Q: What surface does the binder cover on this target, a galaxin-like repeats domain-containing protein from Unionidae?

A: A largely hydrophobic stretch of loops, with a few short strands. The structures and binding outcomes discussed here all come from computation, not experiment.

Q: The target is MNGKGIWMSQVILLCGLYSWITPAVSFLGESVCGKTRYQPILNMCCGGVVQSRSGLWPSCCQTKGYDAAFKMCCSDSIQYRSGILPSCCETVGYDATFYMCCSGMIQSRSGLQPSCCGTIGYDAAIRKCCNGHVC

The starting binder, with three helices, is NSEREQMESAIRRLESWIEELEDELRNADVSPAYAAAMAPVYRRHAPRQFGIDVSGMSPRQLHREAIQAALEEWREAVRQLREALA

Computed backbone of the complex, before any changes:
């Protein structure tokens, strides 16, 4: 197989795979998104939705594409990558090098033993969590 | 016609992405920390997209190899589109 204009017959359709392809289109390659054919080098499939390819490293955030080289997906929210160690706290990205997620609240990483007391971050090496309060 | 215009549009899009990748490749050679930060993205996506074996690669090797693989595919696509339009 090469990119120089080979025609494909419909005999292969009994295997559920092919339709007629013109020489000008076949060299780009094809894939399917549901029942829609598309060329992966130019387009992408997210949740059954064909859309323009999102840059270098196309990835899906539900039905929307994004470029994972620069962005990240937290639940359904596309946002820029968060620092050195990108992580999600519900829908919001944060840098896990300096922060942590305590019950949906982004907190600073505290000391030698970073821990959560409800939504509050604290250092368990020098403090305790007493009935939902750092003591 | 519509097909010719679509191919011309595809060439412009691919050439813009090629230029971005060429810039990224130059930056990788001077920023090992940047290559390390991007390594998880490349390890996840490059084998599936380009069929390259990434096992045993350092972050710098992976950065260069993933970008080189993308450039090879995109430059070839541009060449074929221009041949089809000629």
């Amino acid at each position: 197989m090469n990119g120089k204009g080979i025609w494909m017959s419909q005999v292969i359709l009994l295997c559920g795979l092919y339709s007629w392809i013109t020489p000008a289109v076949s060299f780009l390659g094809e894939s399917v998104c549901g029942k829609t054919r598309y060329q992966p080098i130019l387009n992408m499939c997210c949740g059954g939705v064909v859309q323009s390819r999102s840059g270098l490293w196309p990835s899906c955030c539900q039905t929307k594409g994004y470029d994972a080289a620069f962005k990240m997906c937290c639940s359904d929210s596309i946002q820029y990558r968060s620092g050195i160690l990108p992580s999600c706290c519900e829908t919001v990205g944060y840098d896990a090098t300096f922060y942590m997620c305590c019950s949906g609240m982004i907190q600073s990483r505290s000391g030698l033993q970073p821990s959560c007391c409800g939504t509050i971050g604290y250092d368990a090496a020098i403090r305790k969590c007493c009935n939902g309060h750092v003591c | 016609n519509s097909e010719r215009e679509q191919m011309e549009s595809a060439i412009r899009r691919l050439e813009s992405w090629i230029e971005e990748l060429e810039d990224e490749l130059r930056n990788a050679d001077v920023s090992p920390a940047y290559a390390a930060a991007m390594a998880p993205v490349y390890r996840r996506h490059a084998p599936r997209q380009f069929g390259i074996d990434v096992s045993g690669m350092s972050p710098r090797q992976l950065h260069r190899e993933a970008i080189q693989a993308a450039l090879e595919e995109w430059r070839e696509a541009v060449r074929q589109l221009r041949e089809a339009l000629a």

Does Trp17→Asp with Val41→Tyr give the target a stronger partner? Binder Trp17 rests on target Arg53, and Val41 on target Trp57 and Ala68.

A: No, a weaker one is predicted, so the start remains the baseline. No reliable pose emerges. Losing a broad ring or crowding Trp57 could each be responsible.

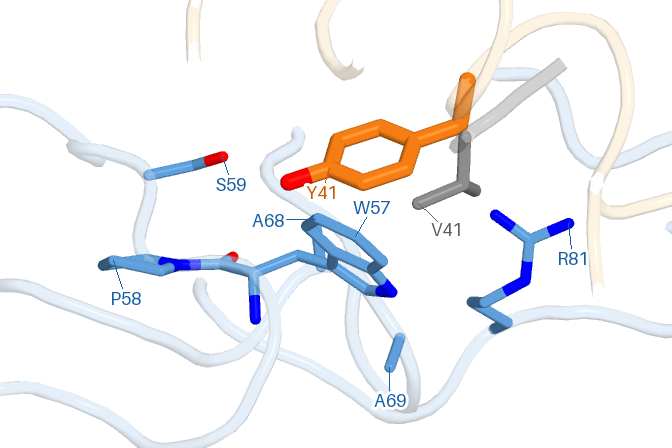
Val41→Tyr overlaid on the earlier pose near Trp57 and Ala68, with the old side chain gray, the new orange and target residues blue. These views use one predicted model apiece and draw its polar contacts as dashes; the text follows the consensus of the predictions, so the two can differ.

Q: With Val30→Asp, Tyr42→Ile and Ser55→Arg, is the complex more or less stable? Only Tyr42 has a steady contact, with target Trp57.

A: More stable in the model, making this the baseline. Ile42 keeps that contact, while binder Gln6 gains target Ala24 and binder Phe50 gains target Leu56. Isoleucine may fit better, though the other mutations could act indirectly.

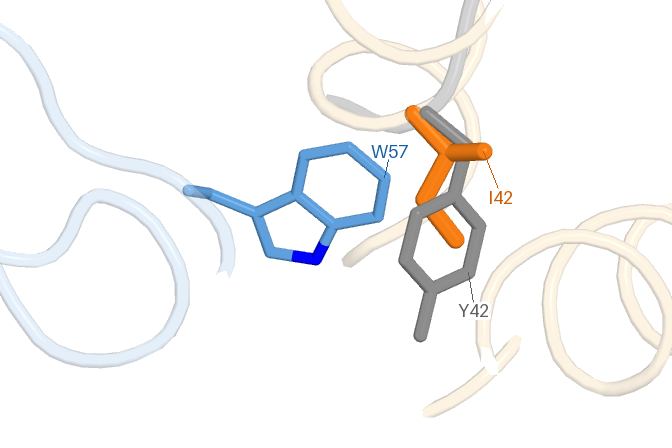
Tyr42→Ile beside target Trp57.

Q: Would you expect Phe50→Met to destabilise the complex? Phe50 lies against target Leu56 and Trp57.

A: Yes, that is the prediction, and the baseline stays. The placement becomes uncertain, suggesting that a flexible chain substitutes poorly for a flat ring here.

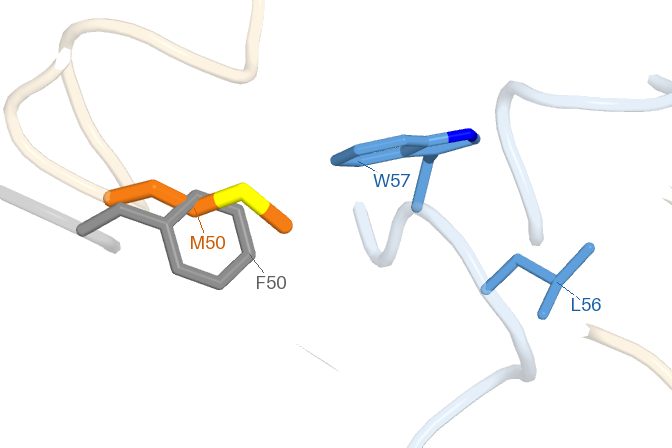
Phe50→Met near target Leu56 and Trp57.

Q: My colleague thinks Trp74→Phe binds more poorly. Is that true? Trp74 touches target Ile41 and Leu56.

A: No, it is predicted to bind more strongly and is carried forward. Phe74 keeps Ile41 but leaves Leu56, while binder Trp17 reaches target Leu56 and binder Gln49 reaches target Pro58. Other contacts lapse, but the smaller ring may let the helices settle better.

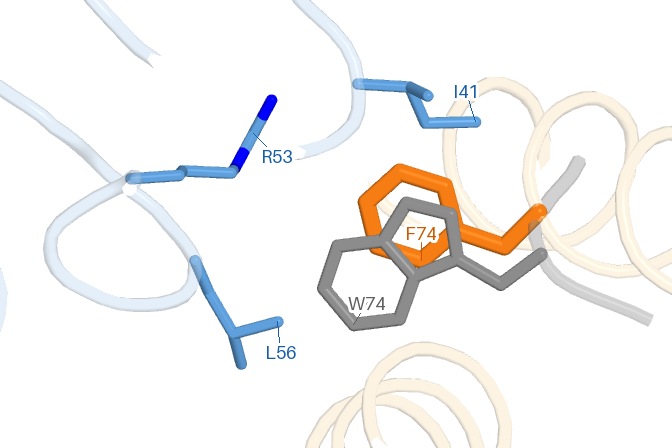
Trp74→Phe among target Ile41, Arg53 and Leu56.

Q: Do Leu21→Ala and Ala84→Arg make a stronger partner? The old residues meet target Leu56 and Phe27, respectively.

A: Yes, by prediction, and both join the baseline. Both contacts persist, and binder Glu20 now hydrogen-bonds to the target's Leu56 backbone and touches its Phe70. Alanine may allow a closer approach, or arginine may cover Phe27 better.

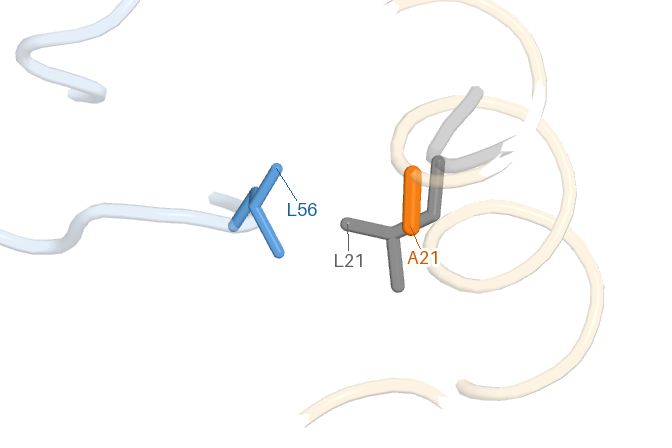
Leu21→Ala by target Leu56, with the old binder overlaid on the new pose.

Q: Is the complex more or less stable with Leu14→Phe, Ala21→Val and Phe50→Lys? Leu14 touches target Ile41 and Leu42, Ala21 target Leu56, and Phe50 target Trp57.

A: Far less stable, as modelled, so none is kept. No dependable pose is found. Extra bulk and a charge replacing the ring are both plausible causes.

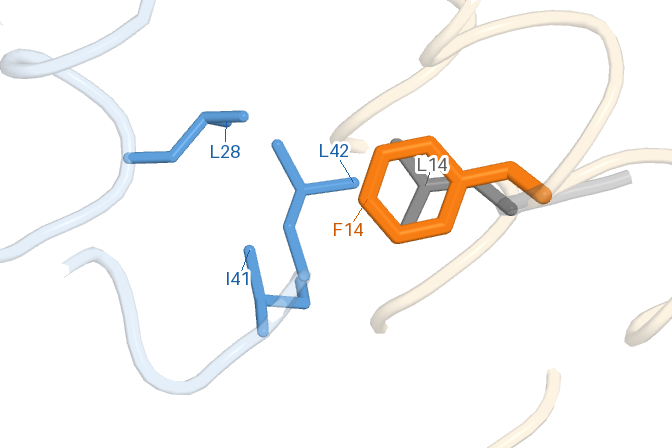
Leu14→Phe near target Leu28, Ile41 and Leu42.

Q: Would Ser2→Tyr, Arg13→Ile, Glu24→Tyr and Arg84→Met destabilise it? Ser2 has no steady contact, Arg13 hydrogen-bonds to the target's Leu42 backbone, and Glu24 and Arg84 touch target Leu56 and Phe27, respectively.

A: Yes, severely in the prediction, and the baseline holds. There is no trustworthy pose to inspect. Isoleucine cannot make arginine's side-chain hydrogen bond, but any of these mutations could contribute.

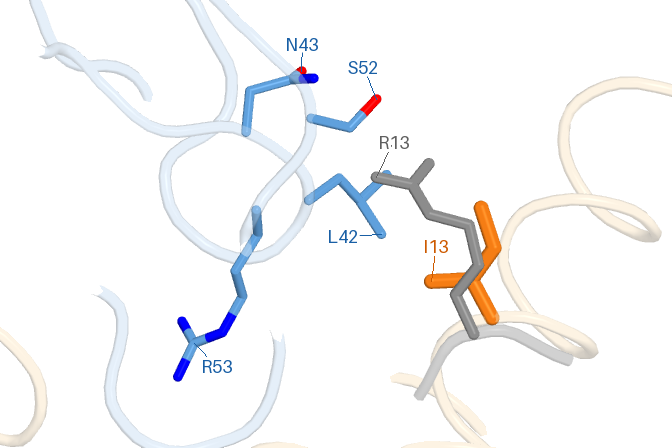
Arg13→Ile near target Leu42, Asn43 and Arg53.

Q: Does Gln6→Ile with Glu24→Pro and His45→Trp bind more poorly? Gln6 touches target Ala24 and Glu24 target Leu56, while His45 touches target Trp57 and hydrogen-bonds to target Ser59.

A: Yes, predicted binding is far poorer, and all are dropped. Ile6 adds target Thr22 and Pro24 adds target Phe70, while Trp45 moves to target Pro58, Ser59 and Cys60. Binder Glu20 loses its hold, perhaps because proline distorts the first helix.

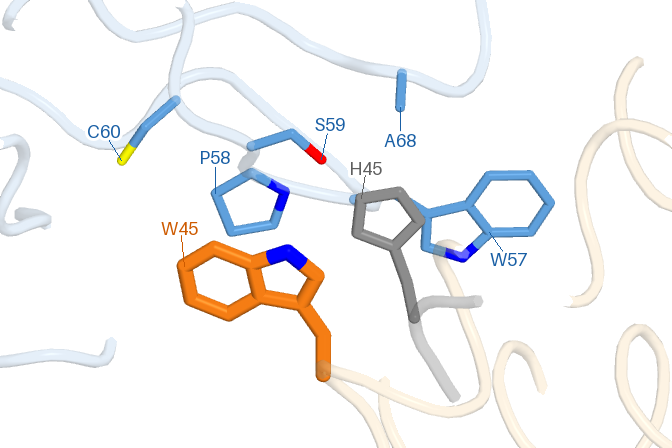
His45→Trp near target Trp57, Pro58, Ser59 and Cys60.

Q: Do His45→Thr and Glu73→Ala make a stronger partner? His45 has those same contacts, and Glu73 grazes target Ile41.

A: No, an equivalent one is predicted, leaving the baseline unchanged. Thr45 keeps Trp57, and Ala73 has no steady contact. The lost hydrogen bond to Ser59 appears dispensable.

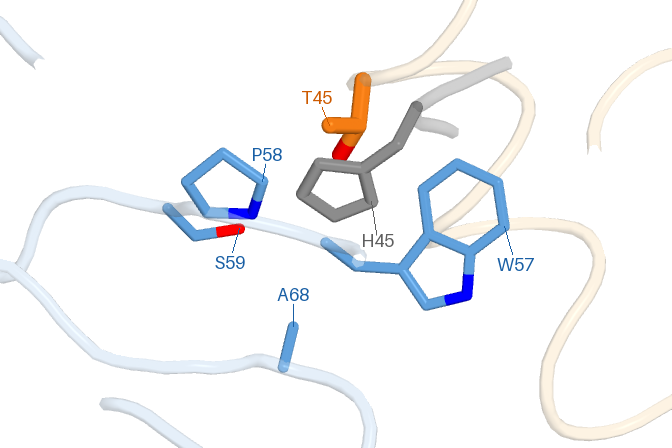
His45→Thr near target Trp57 and Ser59.

Q: What happens to stability with Trp17→Ala, Glu20→Val, Leu81→Ile and Arg84→Phe? On the target, Trp17 covers Leu42, Arg53 and Gly55, Glu20 meets Leu56 and Phe70, Leu81 meets Phe27 and Leu28, and Arg84 meets Phe27.

A: Computed stability falls sharply, so the baseline stays. Only Ile81 retains its contacts. Stripping away the broad Trp17 ring probably matters, though it is not isolated.

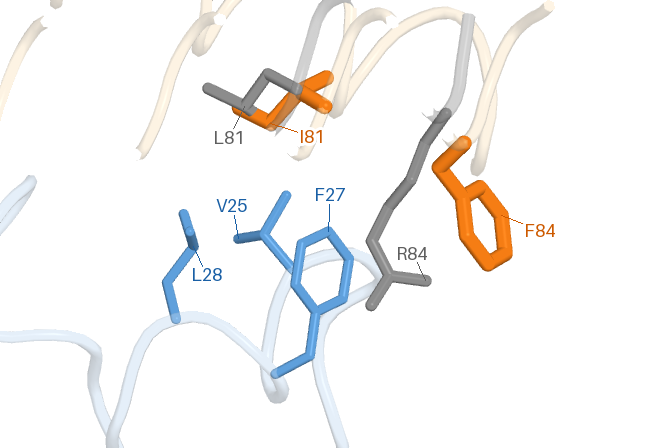
Leu81→Ile and Arg84→Phe near target Phe27 and Leu28.

Q: Would His45→Thr, Gln49→Asp, Ile67→Thr and Glu72→Ala destabilise the complex? His45 meets target Trp57 and Ser59, Gln49 hydrogen-bonds to target Arg53, Ile67 brushes target Trp57, and Glu72 has no steady contact.

A: No, it is likely stabilised, and this becomes the baseline. Asp49 forms a salt bridge with Arg53, and Thr45 touches target Trp57 and Pro58. Binder Glu24 gains a hydrogen bond to Trp57, and binder Tyr34 meets target Ala69 and Arg81. The charge pairing is a plausible cause, though untested alone.

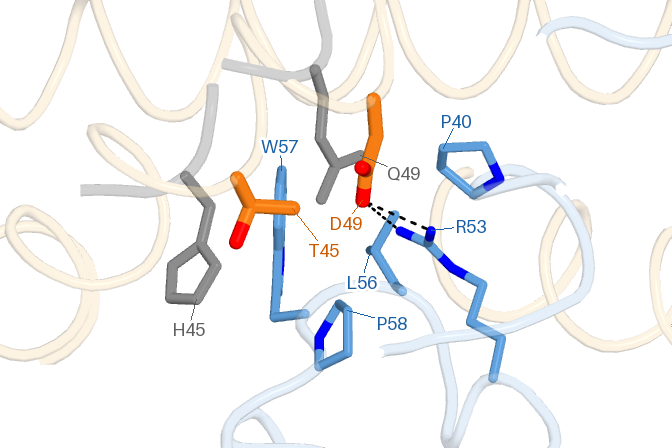
His45→Thr and Gln49→Asp near target Arg53, Trp57 and Pro58, with the old binder overlaid on the new pose.

Q: Is my colleague right that Ala21→Met with Tyr34→Gln binds more poorly? Ala21 touches target Leu56, and Tyr34 target Ala69 and Arg81.

A: The prediction agrees, so neither is kept. Met21 still meets Leu56, but Gln34 only skims Arg81, and binder Glu20 and Glu24 lose their hydrogen bonds. Methionine may hold the helix away, and glutamine lacks tyrosine's flat surface.

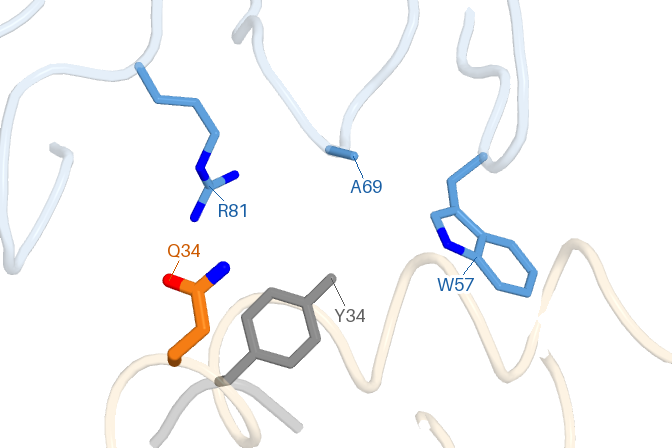
Tyr34→Gln near target Ala69 and Arg81.

Q: Do Ala10→Tyr, Glu20→Gln and Ala77→Ile make a stronger partner? On the target, Ala10 touches Leu42, Glu20 meets Leu56 and Phe70 near the like-charged Asp67, and Ala77 grazes Leu28 and Ile41.

A: No, a comparable one in the model, so the baseline stands. Tyr10 keeps Leu42, Gln20 hydrogen-bonds to Asp67, and Ile77 meets target Ile21 and Ile41. The pose shifts, and contacts lost at target Thr22 and Ala24 may offset the gains.

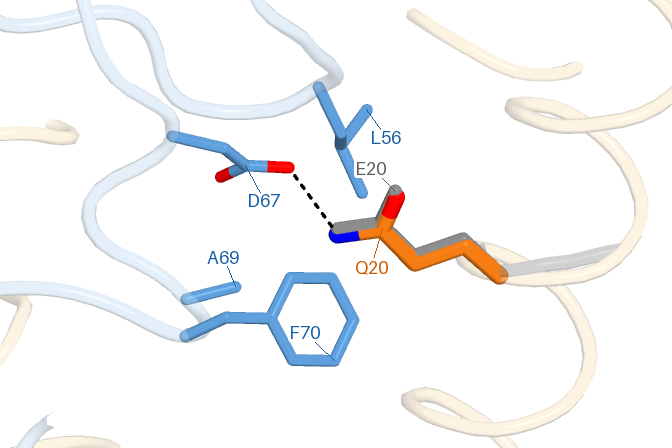
Glu20→Gln near target Leu56, Asp67 and Phe70, with the old binder overlaid on the new pose.

Q: Is the complex more or less stable with Ala33→Asp and Phe50→His? Ala33 brushes target Ile84, and Phe50 lies on target Trp57.

A: About equally stable by prediction, and neither is adopted. Asp33 settles against Ile84, while His50 leaves Trp57 and grazes target Arg53. That Trp57 contact therefore seems replaceable, and the contacts do not explain why methionine fares worse.

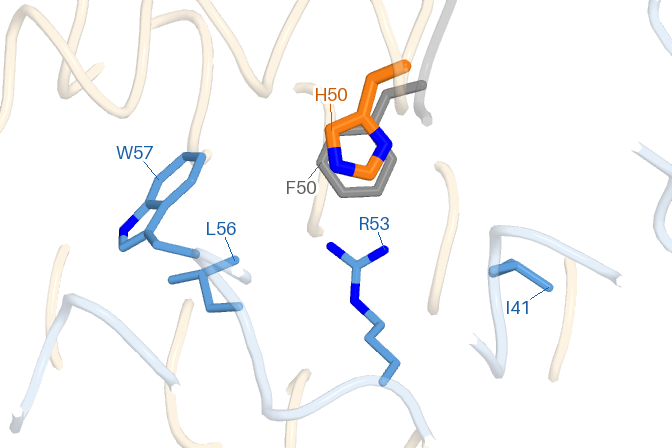
Phe50→His near target Arg53 and Trp57.

Q: Would Glu20→Asp destabilise it? Glu20 hydrogen-bonds to the target's Leu56 backbone and touches its Leu56 and Phe70.

A: No, stability likely stays the same, as does the baseline. The shorter Asp20 loses those contacts and remains near target Asp67, so they apparently add little overall.

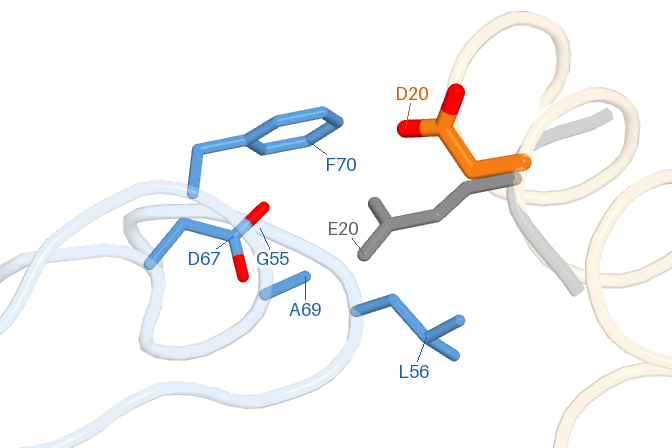
Glu20→Asp near target Leu56, Asp67 and Phe70.

Q: Does Trp17→Phe with Glu20→Asp bind more poorly? Trp17 covers target Leu42, Arg53 and Gly55, and Glu20 meets target Leu56 and Phe70.

A: No, predicted binding is comparable, and the baseline stays. Asp20 behaves as before, while Phe17 gives up Leu42 but keeps Arg53 and Gly55. A smaller aromatic ring seems sufficient.

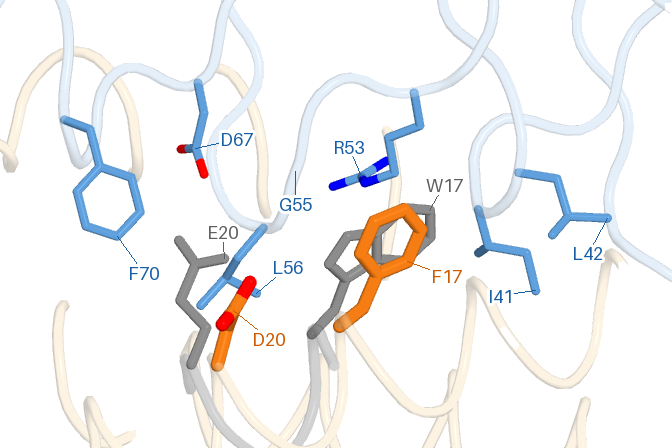
Trp17→Phe and Glu20→Asp near target Arg53, Gly55, Leu56 and Asp67.

Q: Which design is best overall?

A: The one from trial 11, predicted to bind far better than the start, with a confidently modelled interface. It carries Leu21→Ala, Val30→Asp, Tyr42→Ile, His45→Thr, Gln49→Asp, Ser55→Arg, Ile67→Thr, Glu72→Ala, Trp74→Phe and Ala84→Arg.

Its sequence is NSEREQMESAIRRLESWIEEAEDELRNADDSPAYAAAMAPVIRRTAPRDFGIDVRGMSPRQLHREATQAALAEFREAVRQLRERLA

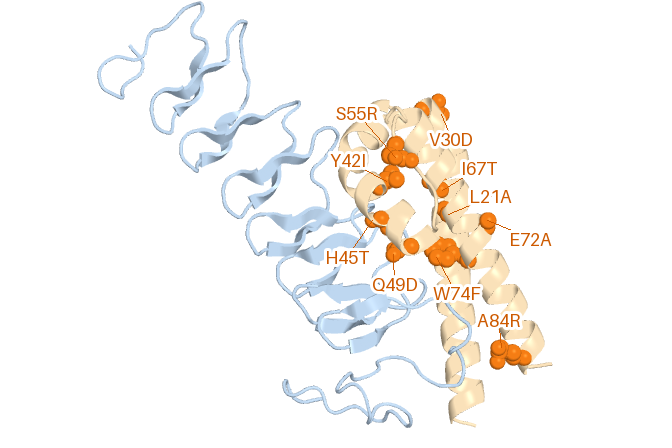
The final complex, with the target pale blue, the binder pale orange and side chains that differ from the start as orange spheres.

Q: What does this target want from a binder?

A: The predictions favor surrounding target Trp57 with mostly nonpolar side chains: binder Met38, Val41, Ile42, Thr45 and Phe50. They favor an aromatic ring at binder position 17 and an acid at 49 for target Arg53, a small residue at 21 against target Leu56, and phenylalanine over tryptophan at 74 by target Ile41. Binder Arg13 and Leu14 hold target Leu42, binder Tyr34 covers target Ala69 and Arg81, and binder Leu81 and Arg84 cover target Phe27. Binder position 20 is more forgiving.

They disfavor methionine at binder position 50. More tentatively, since these mutations come in groups, they argue against lysine at 50, losing the ring at 17 or 34, extra bulk at 14, 21 or 41, and proline within the first helix.